Side-chain replacements in a minibinder against acylphosphatase

A tyrosine, the last residue of its chain, was the landmark of the site on the target, an acylphosphatase from Selenomonadaceae. The binder was a 65-residue miniprotein with two helices. All structures and effects described here were computed, and none was confirmed by experiment.

Target sequence: MSTVIRRYACAEGRVQGVGFRMFVRQQAVMRDITGWVKNMSDGTVTMELQGAADAVEAAFDAMRAGNMFIRVDHLTIEERALLDGERSFDVRY

Starting binder: SKRPKTKKEIEEDKKLSRKLDILLFLLAEEYERNKKAPTKKNKKRMKEIVKEFAKASAISMALPP

Predicted starting complex, target first:
Amino acid sequence: MSTVIRRYACAEGRVQGVGFRMFVRQQAVMRDITGWVKNMSDGTVTMELQGAADAVEAAFDAMRAGNMFIRVDHLTIEERALLDGERSFDVRY
Amino acid sequence: SKRPKTKKEIEEDKKLSRKLDILLFLLAEEYERNKKAPTKKNKKRMKEIVKEFAKASAISMALPP
Repeated sequence: MSTVIRRYACAEGRVQGVGFRMFVRQQAVMRDITGWVKNMSDGTVTMELQGAADAVEAAFDAMRAGNMFIRVDHLTIEERALLDGERSFDVRY
Repeated sequence: SKRPKTKKEIEEDKKLSRKLDILLFLLAEEYERNKKAPTKKNKKRMKEIVKEFAKASAISMALPP
């Protein structure tokens, strides 16, 4: 069983208005990651991801790869304390 | 002519923004699927998503920021 971690991340690049929050939600749900993702007024997208360490890292790798609309130029990642009882991944508006 | 949005207007803006997020995500997925396998089924699905995106985009352009 992989160690459960929680990470905060801030994505910079072509990340707003390009379906990125839904992309992040899909990556999280398919890997049993809980947390949230939100557009920020400065053009960045912030998030917290909680799950197995390898799952969280795979989700970040998918974000770095992007798609035809999404281009992540920089991803700042910070550790966070685990949250008990979190059961979903939420797109915050 | 910028007034504060009502609670209803804010919720409708969020709903539309969420719909556009979903459609853009689906469009990117369908583009890649069609590039690898340009089947009749995949082409039809992409056309449907493009049509829904155009409708949602037109509504978004008609709304104030």

1. The K14E change was predicted to hurt binding. It reversed a charge on the binder's first helix, but neither the starting design nor this candidate could be placed reliably on the target, so no contact explained the loss. The starting design remained the running best.

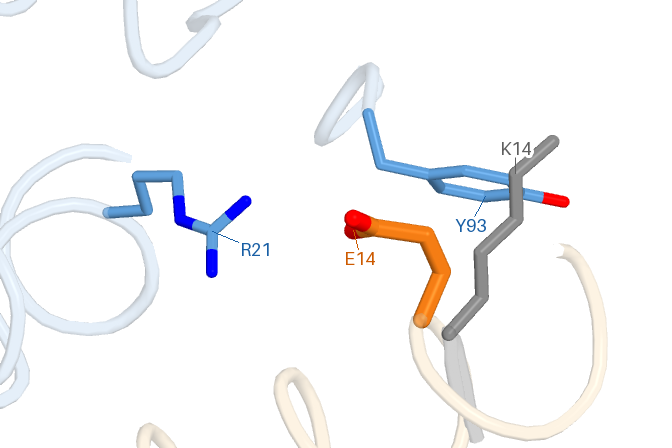
Binder replacement K14E with target Arg21 and Tyr93, showing the old side chain in gray, the new one in orange and the target's residues in blue. The close-ups each come from a single predicted structure, whose polar contacts are dashed; the description keeps to bonds found in a majority of the models.

2. In comparison to the running best, the binder carrying L24V+A28W showed a loss of predicted affinity. On the first helix, a leucine became a smaller, branched valine and an alanine became a bulky tryptophan. The binding mode stayed uncertain, and the pair was dropped with neither replacement singled out.

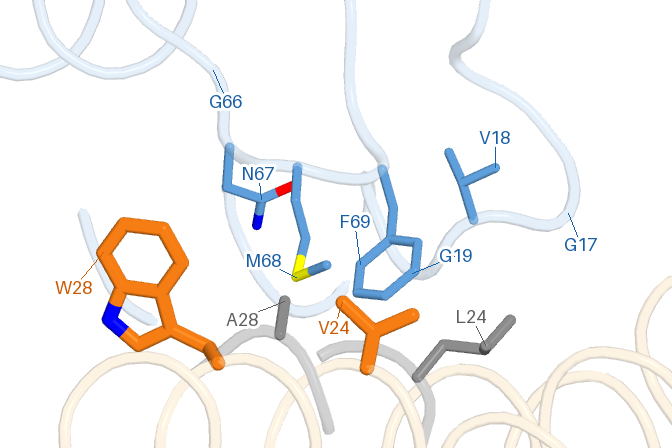
L24V+A28W with target Gly17 to Gly19 and Gly66 to Phe69.

3. According to the structural model, R18V+E29H decreased binding. The candidate gave up a positive and a negative side chain on the first helix. Again there was no dependable placement from which to read a cause, and it was set aside.

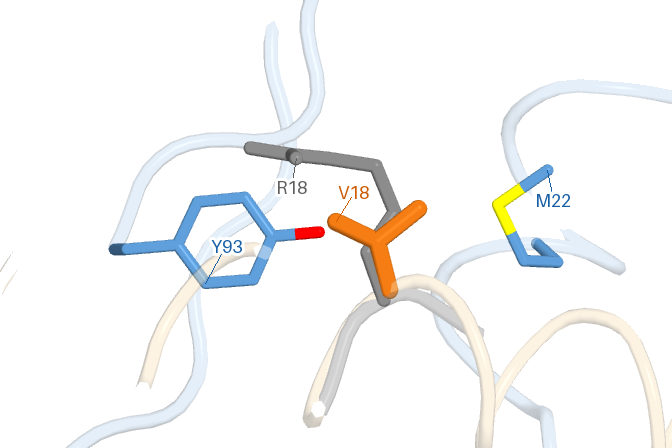
R18V with target Met22 and Tyr93.

4. The D21Q change hurt modelled binding. It exchanged a short acid on the first helix for a longer, neutral amide. With the complex unsettled both before and after, the reason stayed open, and the binder kept Asp21.

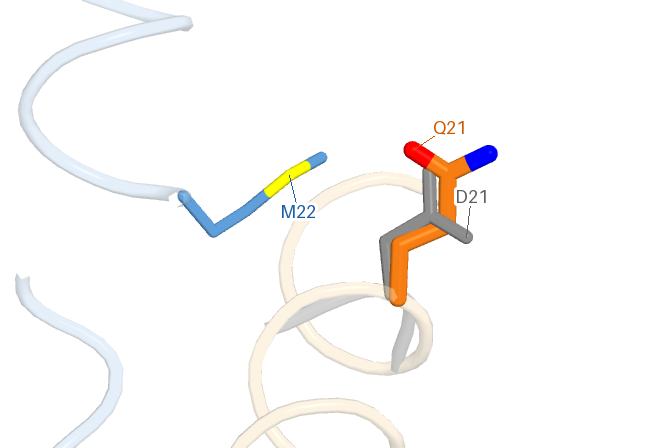
D21Q with target Met22, the old binder laid onto the new pose.

5. Compared with the running best, the binder carrying R18E showed a gain in predicted affinity. It now took a defined position, with Glu18 on its first helix forming a salt bridge to target Arg21 and resting against target Tyr93. An acid plausibly suited this arrangement because it complemented the nearby positive charge, which an arginine could not do. R18E was carried forward.

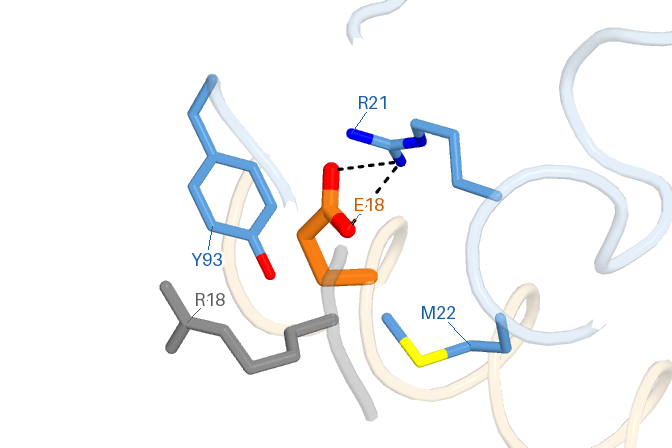
R18E with target Arg21, Met22 and Tyr93.

6. In the structural model, A28G+A37N sharply decreased binding. In the running best, binder Ala28 had sat against target Asn67 and Phe69, while Ala37, in a binder loop, had made no lasting contact. The candidate lost its defined position and was discarded. Suspicion fell on position 28, although the pair alone could not settle the matter.

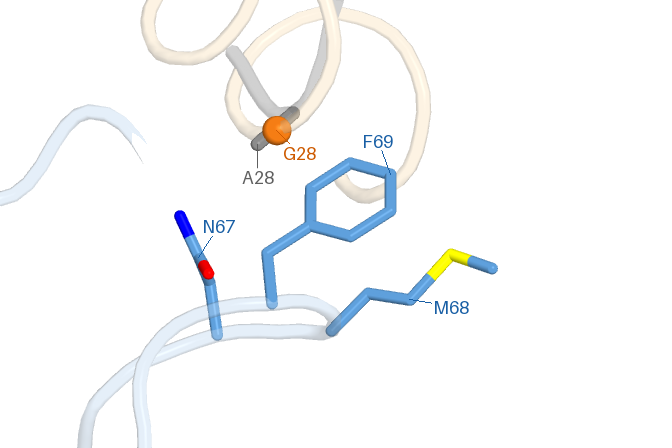
A28G, from A28G+A37N, with target Asn67, Met68 and Phe69.

7. The A28G change alone was predicted to hurt binding severely. The placement again became unreliable, so the loop replacement was not needed for such a loss. Glycine removed the methyl group that had met target Asn67 and Phe69, and it also tends to loosen helices; this version of the interface may have been unable to absorb either effect. Binder Ala28 stayed.

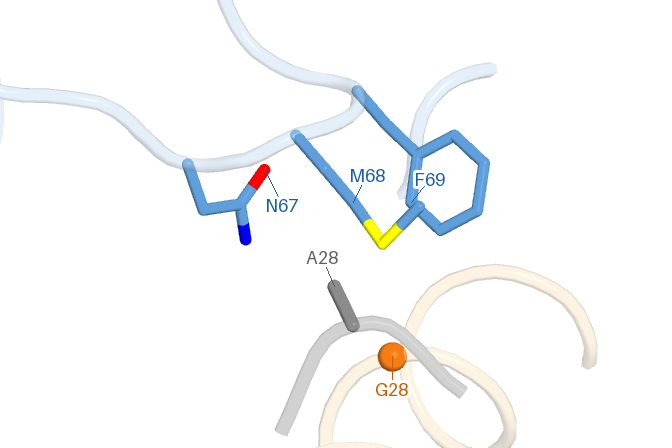
A28G with target Asn67, Met68 and Phe69.

8. Relative to the running best, the binder carrying L27I gained predicted affinity. Both leucine and isoleucine at this first-helix position leaned on target Phe69. Branching closer to the backbone may have fitted the aromatic ring better, but the unchanged contact did not establish that. L27I joined R18E in the running best.

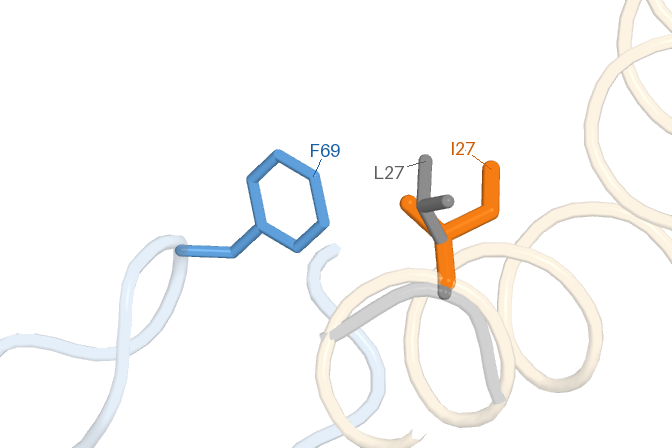
L27I with target Phe69.

9. According to the structural model, E18R+M46R greatly increased binding. Restoring binder Arg18 removed that position's salt bridge to target Arg21 but preserved its contact with target Tyr93. Position 46, on the second helix, had no consistent target contact as either methionine or arginine. The binder shifted, however: its Lys14 and Ser17 came against target Tyr93, and its Asp21 gained a hydrogen bond to that tyrosine while giving up those to the backbone of target Val18 and Gly19. Binder Leu24 also left target Phe69. The gain plausibly came from this regrouping around the tyrosine, though neither replacement could be credited separately. Both were kept, so the running best now differed from the start by L27I+M46R.

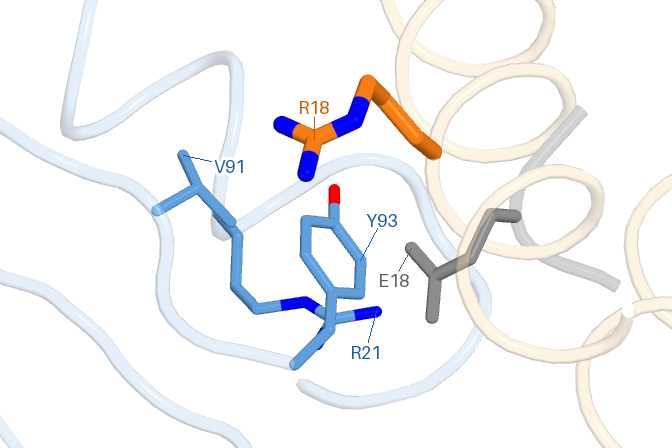
E18R with target Arg21, Val91 and Tyr93.

10. The K14R+L24Y change hurt predicted binding badly. Binder Arg14 met target Tyr93 as the lysine had. Binder Tyr24 retained the leucine's contacts with target Gly17 and Val18, reached Gly19 and hydrogen-bonded to the Gly17 backbone. Elsewhere, binder Ile22 lost target Met22, and binder Met61 lost target Gln16 and Gly17. The larger ring may have wedged the surfaces apart at this glycine-rich loop, but it was not tested alone. Neither replacement was kept.

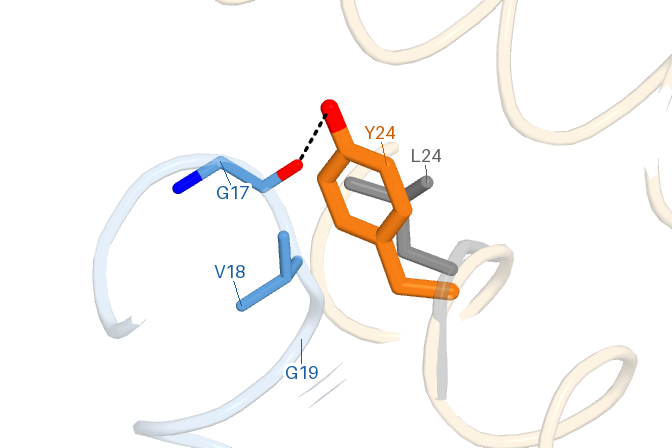
L24Y with target Gly17, Val18 and Gly19.

11. In comparison to the running best, the binder carrying I22W+F25L showed essentially no change in predicted affinity. On the first helix, Trp22 lay against target Met22 as isoleucine had, and Leu25 covered target Met22, Phe23 and Gln26 as phenylalanine had. Binder Leu24 moved from target Gly17 to Gly19, and binder Glu29 gained a hydrogen bond to target Gln26. This largely nonpolar patch seemed to accept different hydrophobic shapes. The running best stood.

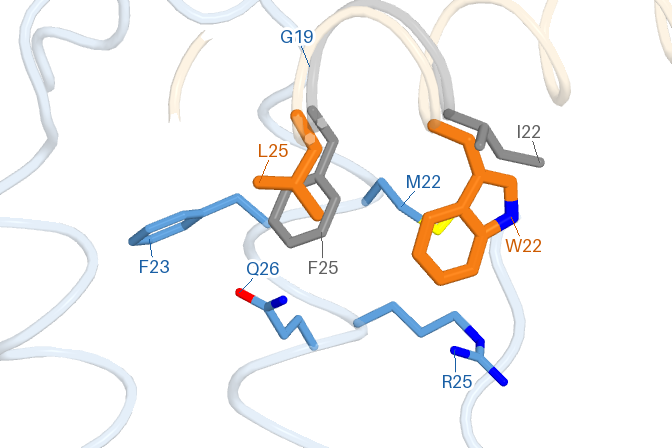
I22W+F25L with target Gly19, Met22, Phe23, Arg25 and Gln26.

12. The structural model indicated that R18N decreased binding. Binder Asn18 stayed against target Tyr93 and added a hydrogen bond to it, while binder Ser17 gained one to target Arg21. Binder Asp21, however, no longer nestled against the tyrosine. The new polar bonds, which must compete with water, may not have repaid that loss of fit. The candidate was dropped.

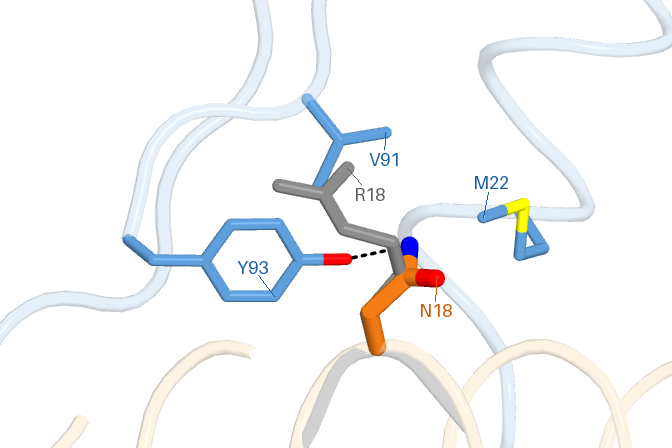
R18N with target Met22, Val91 and Tyr93.

13. The R18L change was about neutral for predicted binding. Leucine lay against target Tyr93 just as arginine had, suggesting that arginine's hydrocarbon stretch mattered more here than its charge. With nothing gained, the binder kept Arg18.

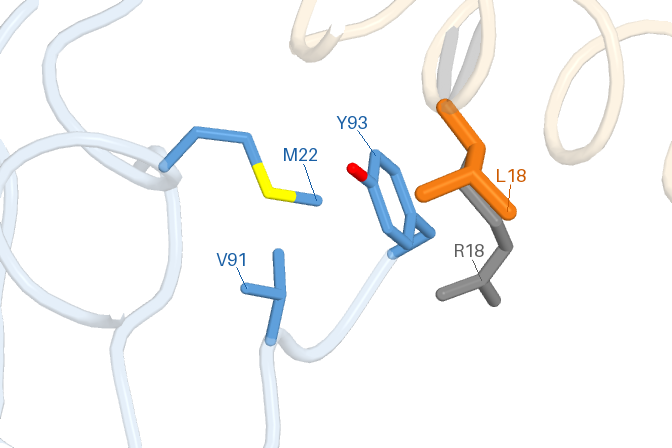
R18L with target Met22, Val91 and Tyr93.

14. Against the running best, the binder carrying R18E+A28F showed a large loss of predicted affinity. Binder Glu18 touched target Tyr93 without recovering its earlier salt bridge. Binder Phe28 kept the alanine's contact with target Phe69 and added Asn67, and binder Leu24 reached target Gly19. Farther along the helix, Tyr31 lost target Phe69, and Glu32 lost both its contact with target Asn67 and its hydrogen bond to the backbone of target Met68. Bulk at position 28 may have pushed these neighbors off the target loop, although the glutamate could have contributed. The pair was discarded.

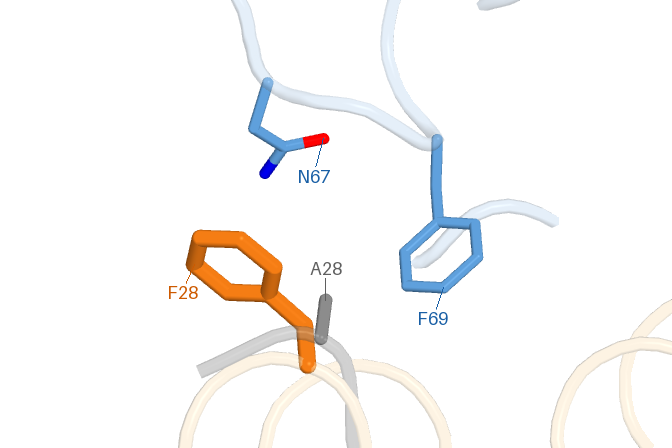
A28F with target Asn67 and Phe69.

15. According to the structural model, F25L+P65T left binding essentially unaffected. At the binder's tail, threonine took over the proline's contacts with target Asn39, Met40 and Ser41. Binder Leu25 again covered target Met22, Phe23 and Gln26, with the same adjustments of binder Leu24 and Glu29 as in candidate 11. The proline ring appeared dispensable, but the candidate offered no advantage and was not adopted.

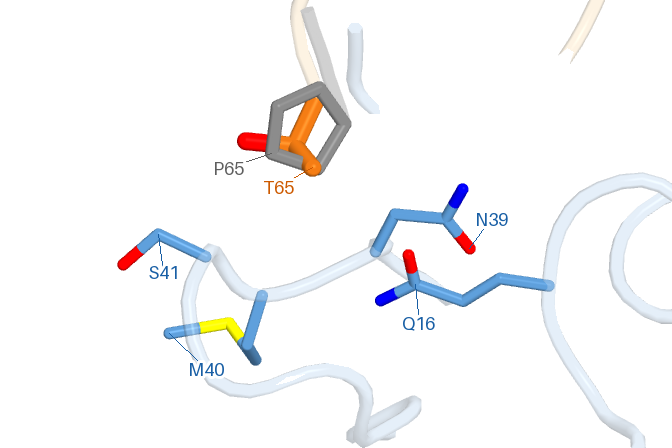
P65T with target Gln16, Asn39, Met40 and Ser41.

16. The F25W change was computed to be roughly neutral for binding. Tryptophan met target Met22, Phe23 and Gln26 just as phenylalanine had. There was apparently room for the larger ring, but it found no new partner, and binder Phe25 stayed.

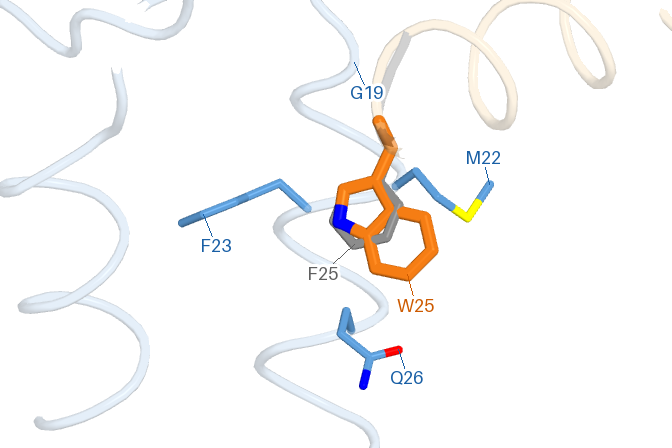
F25W with target Gly19, Met22, Phe23 and Gln26.

17. Compared with the running best, the binder carrying F25L alone showed no appreciable change in predicted affinity. Leucine held the same target patch, binder Leu24 traded target Gly17 for Gly19, and binder Glu29 hydrogen-bonded to target Gln26. This tied the adjustments in candidates 11 and 15 to F25L and suggested that the patch did not require an aromatic partner. The running best was retained.

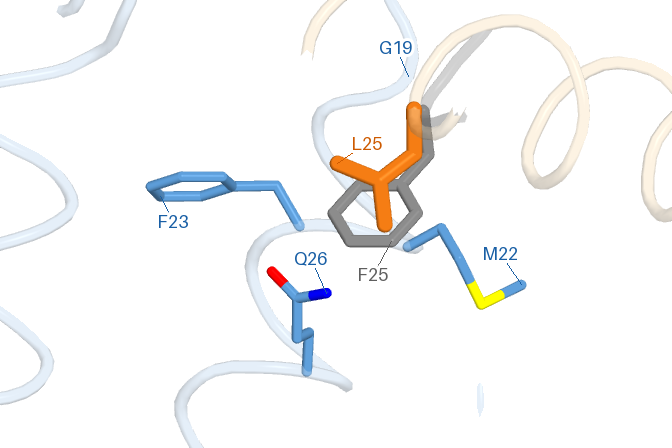
F25L with target Gly19, Met22, Phe23 and Gln26.

18. In the structural model, R18L+D21W decreased binding drastically. Binder Arg18 had touched target Tyr93, while binder Asp21 had lain against that tyrosine, hydrogen-bonded to it and formed a salt bridge with target Arg21. The candidate could no longer be placed with confidence and was rejected. Since R18L alone had been neutral, D21W was the likely cause: it removed the complementary charge and put a large ring into a polar junction.

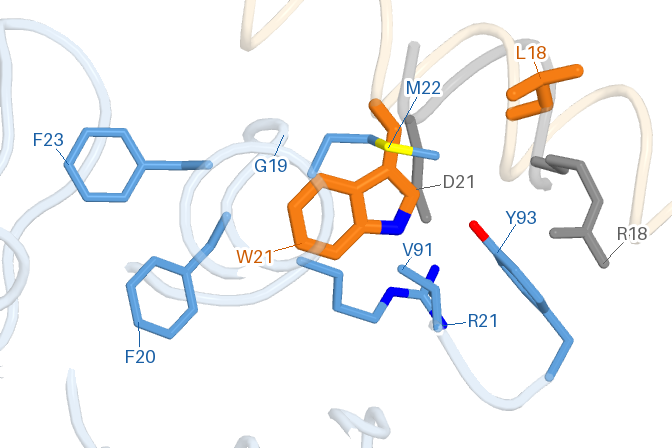
R18L+D21W with target Gly19 to Phe23, Val91 and Tyr93, the candidate laid onto the earlier design's pose.

19. The R18H+A28G change was approximately neutral for modelled binding. Binder His18 kept the arginine's contact with target Tyr93 and added a hydrogen bond to it, while Gly28 only grazed target Phe69, where the alanine had rested. This contrasted with the large loss from A28G in candidate 7. The shifted interface may have depended less on the methyl group, or histidine may have compensated; the pair could not distinguish these readings. It was not carried forward.

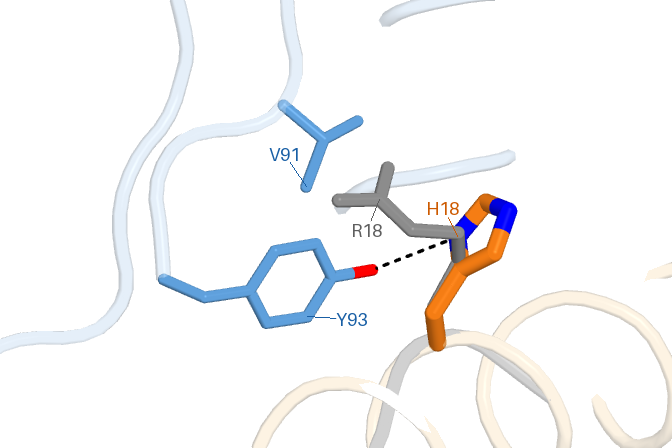
R18H with target Val91 and Tyr93.

The best design overall was candidate 9: SKRPKTKKEIEEDKKLSRKLDILLFLIAEEYERNKKAPTKKNKKRRKEIVKEFAKASAISMALPP

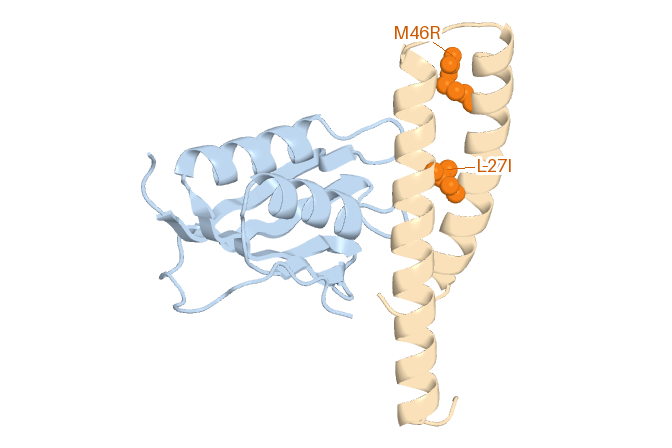
The whole final complex, with the target in pale blue, the binder in pale orange and the side chains that differ from the start as orange spheres.

This design had a confidently modelled interface and far better predicted binding than the start, yet differed from it only by L27I+M46R. Neither residue was among the final steady contacts, although Ile27 had touched target Phe69 before the shift, so direct contacts did not explain the overall gain.

The predictions favored a first helix that spanned the site from target Tyr93 to Phe69. At one end, binder Lys14, Ser17, Arg18 and Asp21 gathered around the tyrosine, with the short acid at position 21 also pairing with target Arg21. In that arrangement, position 18 accepted arginine or leucine, and histidine alongside A28G, whereas glutamate helped only in the starting background. In the middle, hydrophobic residues at binder positions 22 and 25 covered the patch around target Met22, with leucine, phenylalanine and tryptophan about equal at 25. At the other end, isoleucine was preferred to leucine at 27, and a small Ala28 sat with Tyr31 and Glu32 against the target loop from Asn67 to Phe69. On the second helix, the untested Val50 and Phe53 met target Phe69, and Ser57 and Met61 met target Gly17.

The predictions argued against giving up the acid at binder position 21 and against asparagine at 18. Aromatic rings at 24 and 28 also looked unfavorable, though they were tried only in paired replacements, and glycine at 28 was a risk that depended on context. An added hydrogen bond did not ensure better predicted binding, particularly when neighboring residues lost their fit against the target.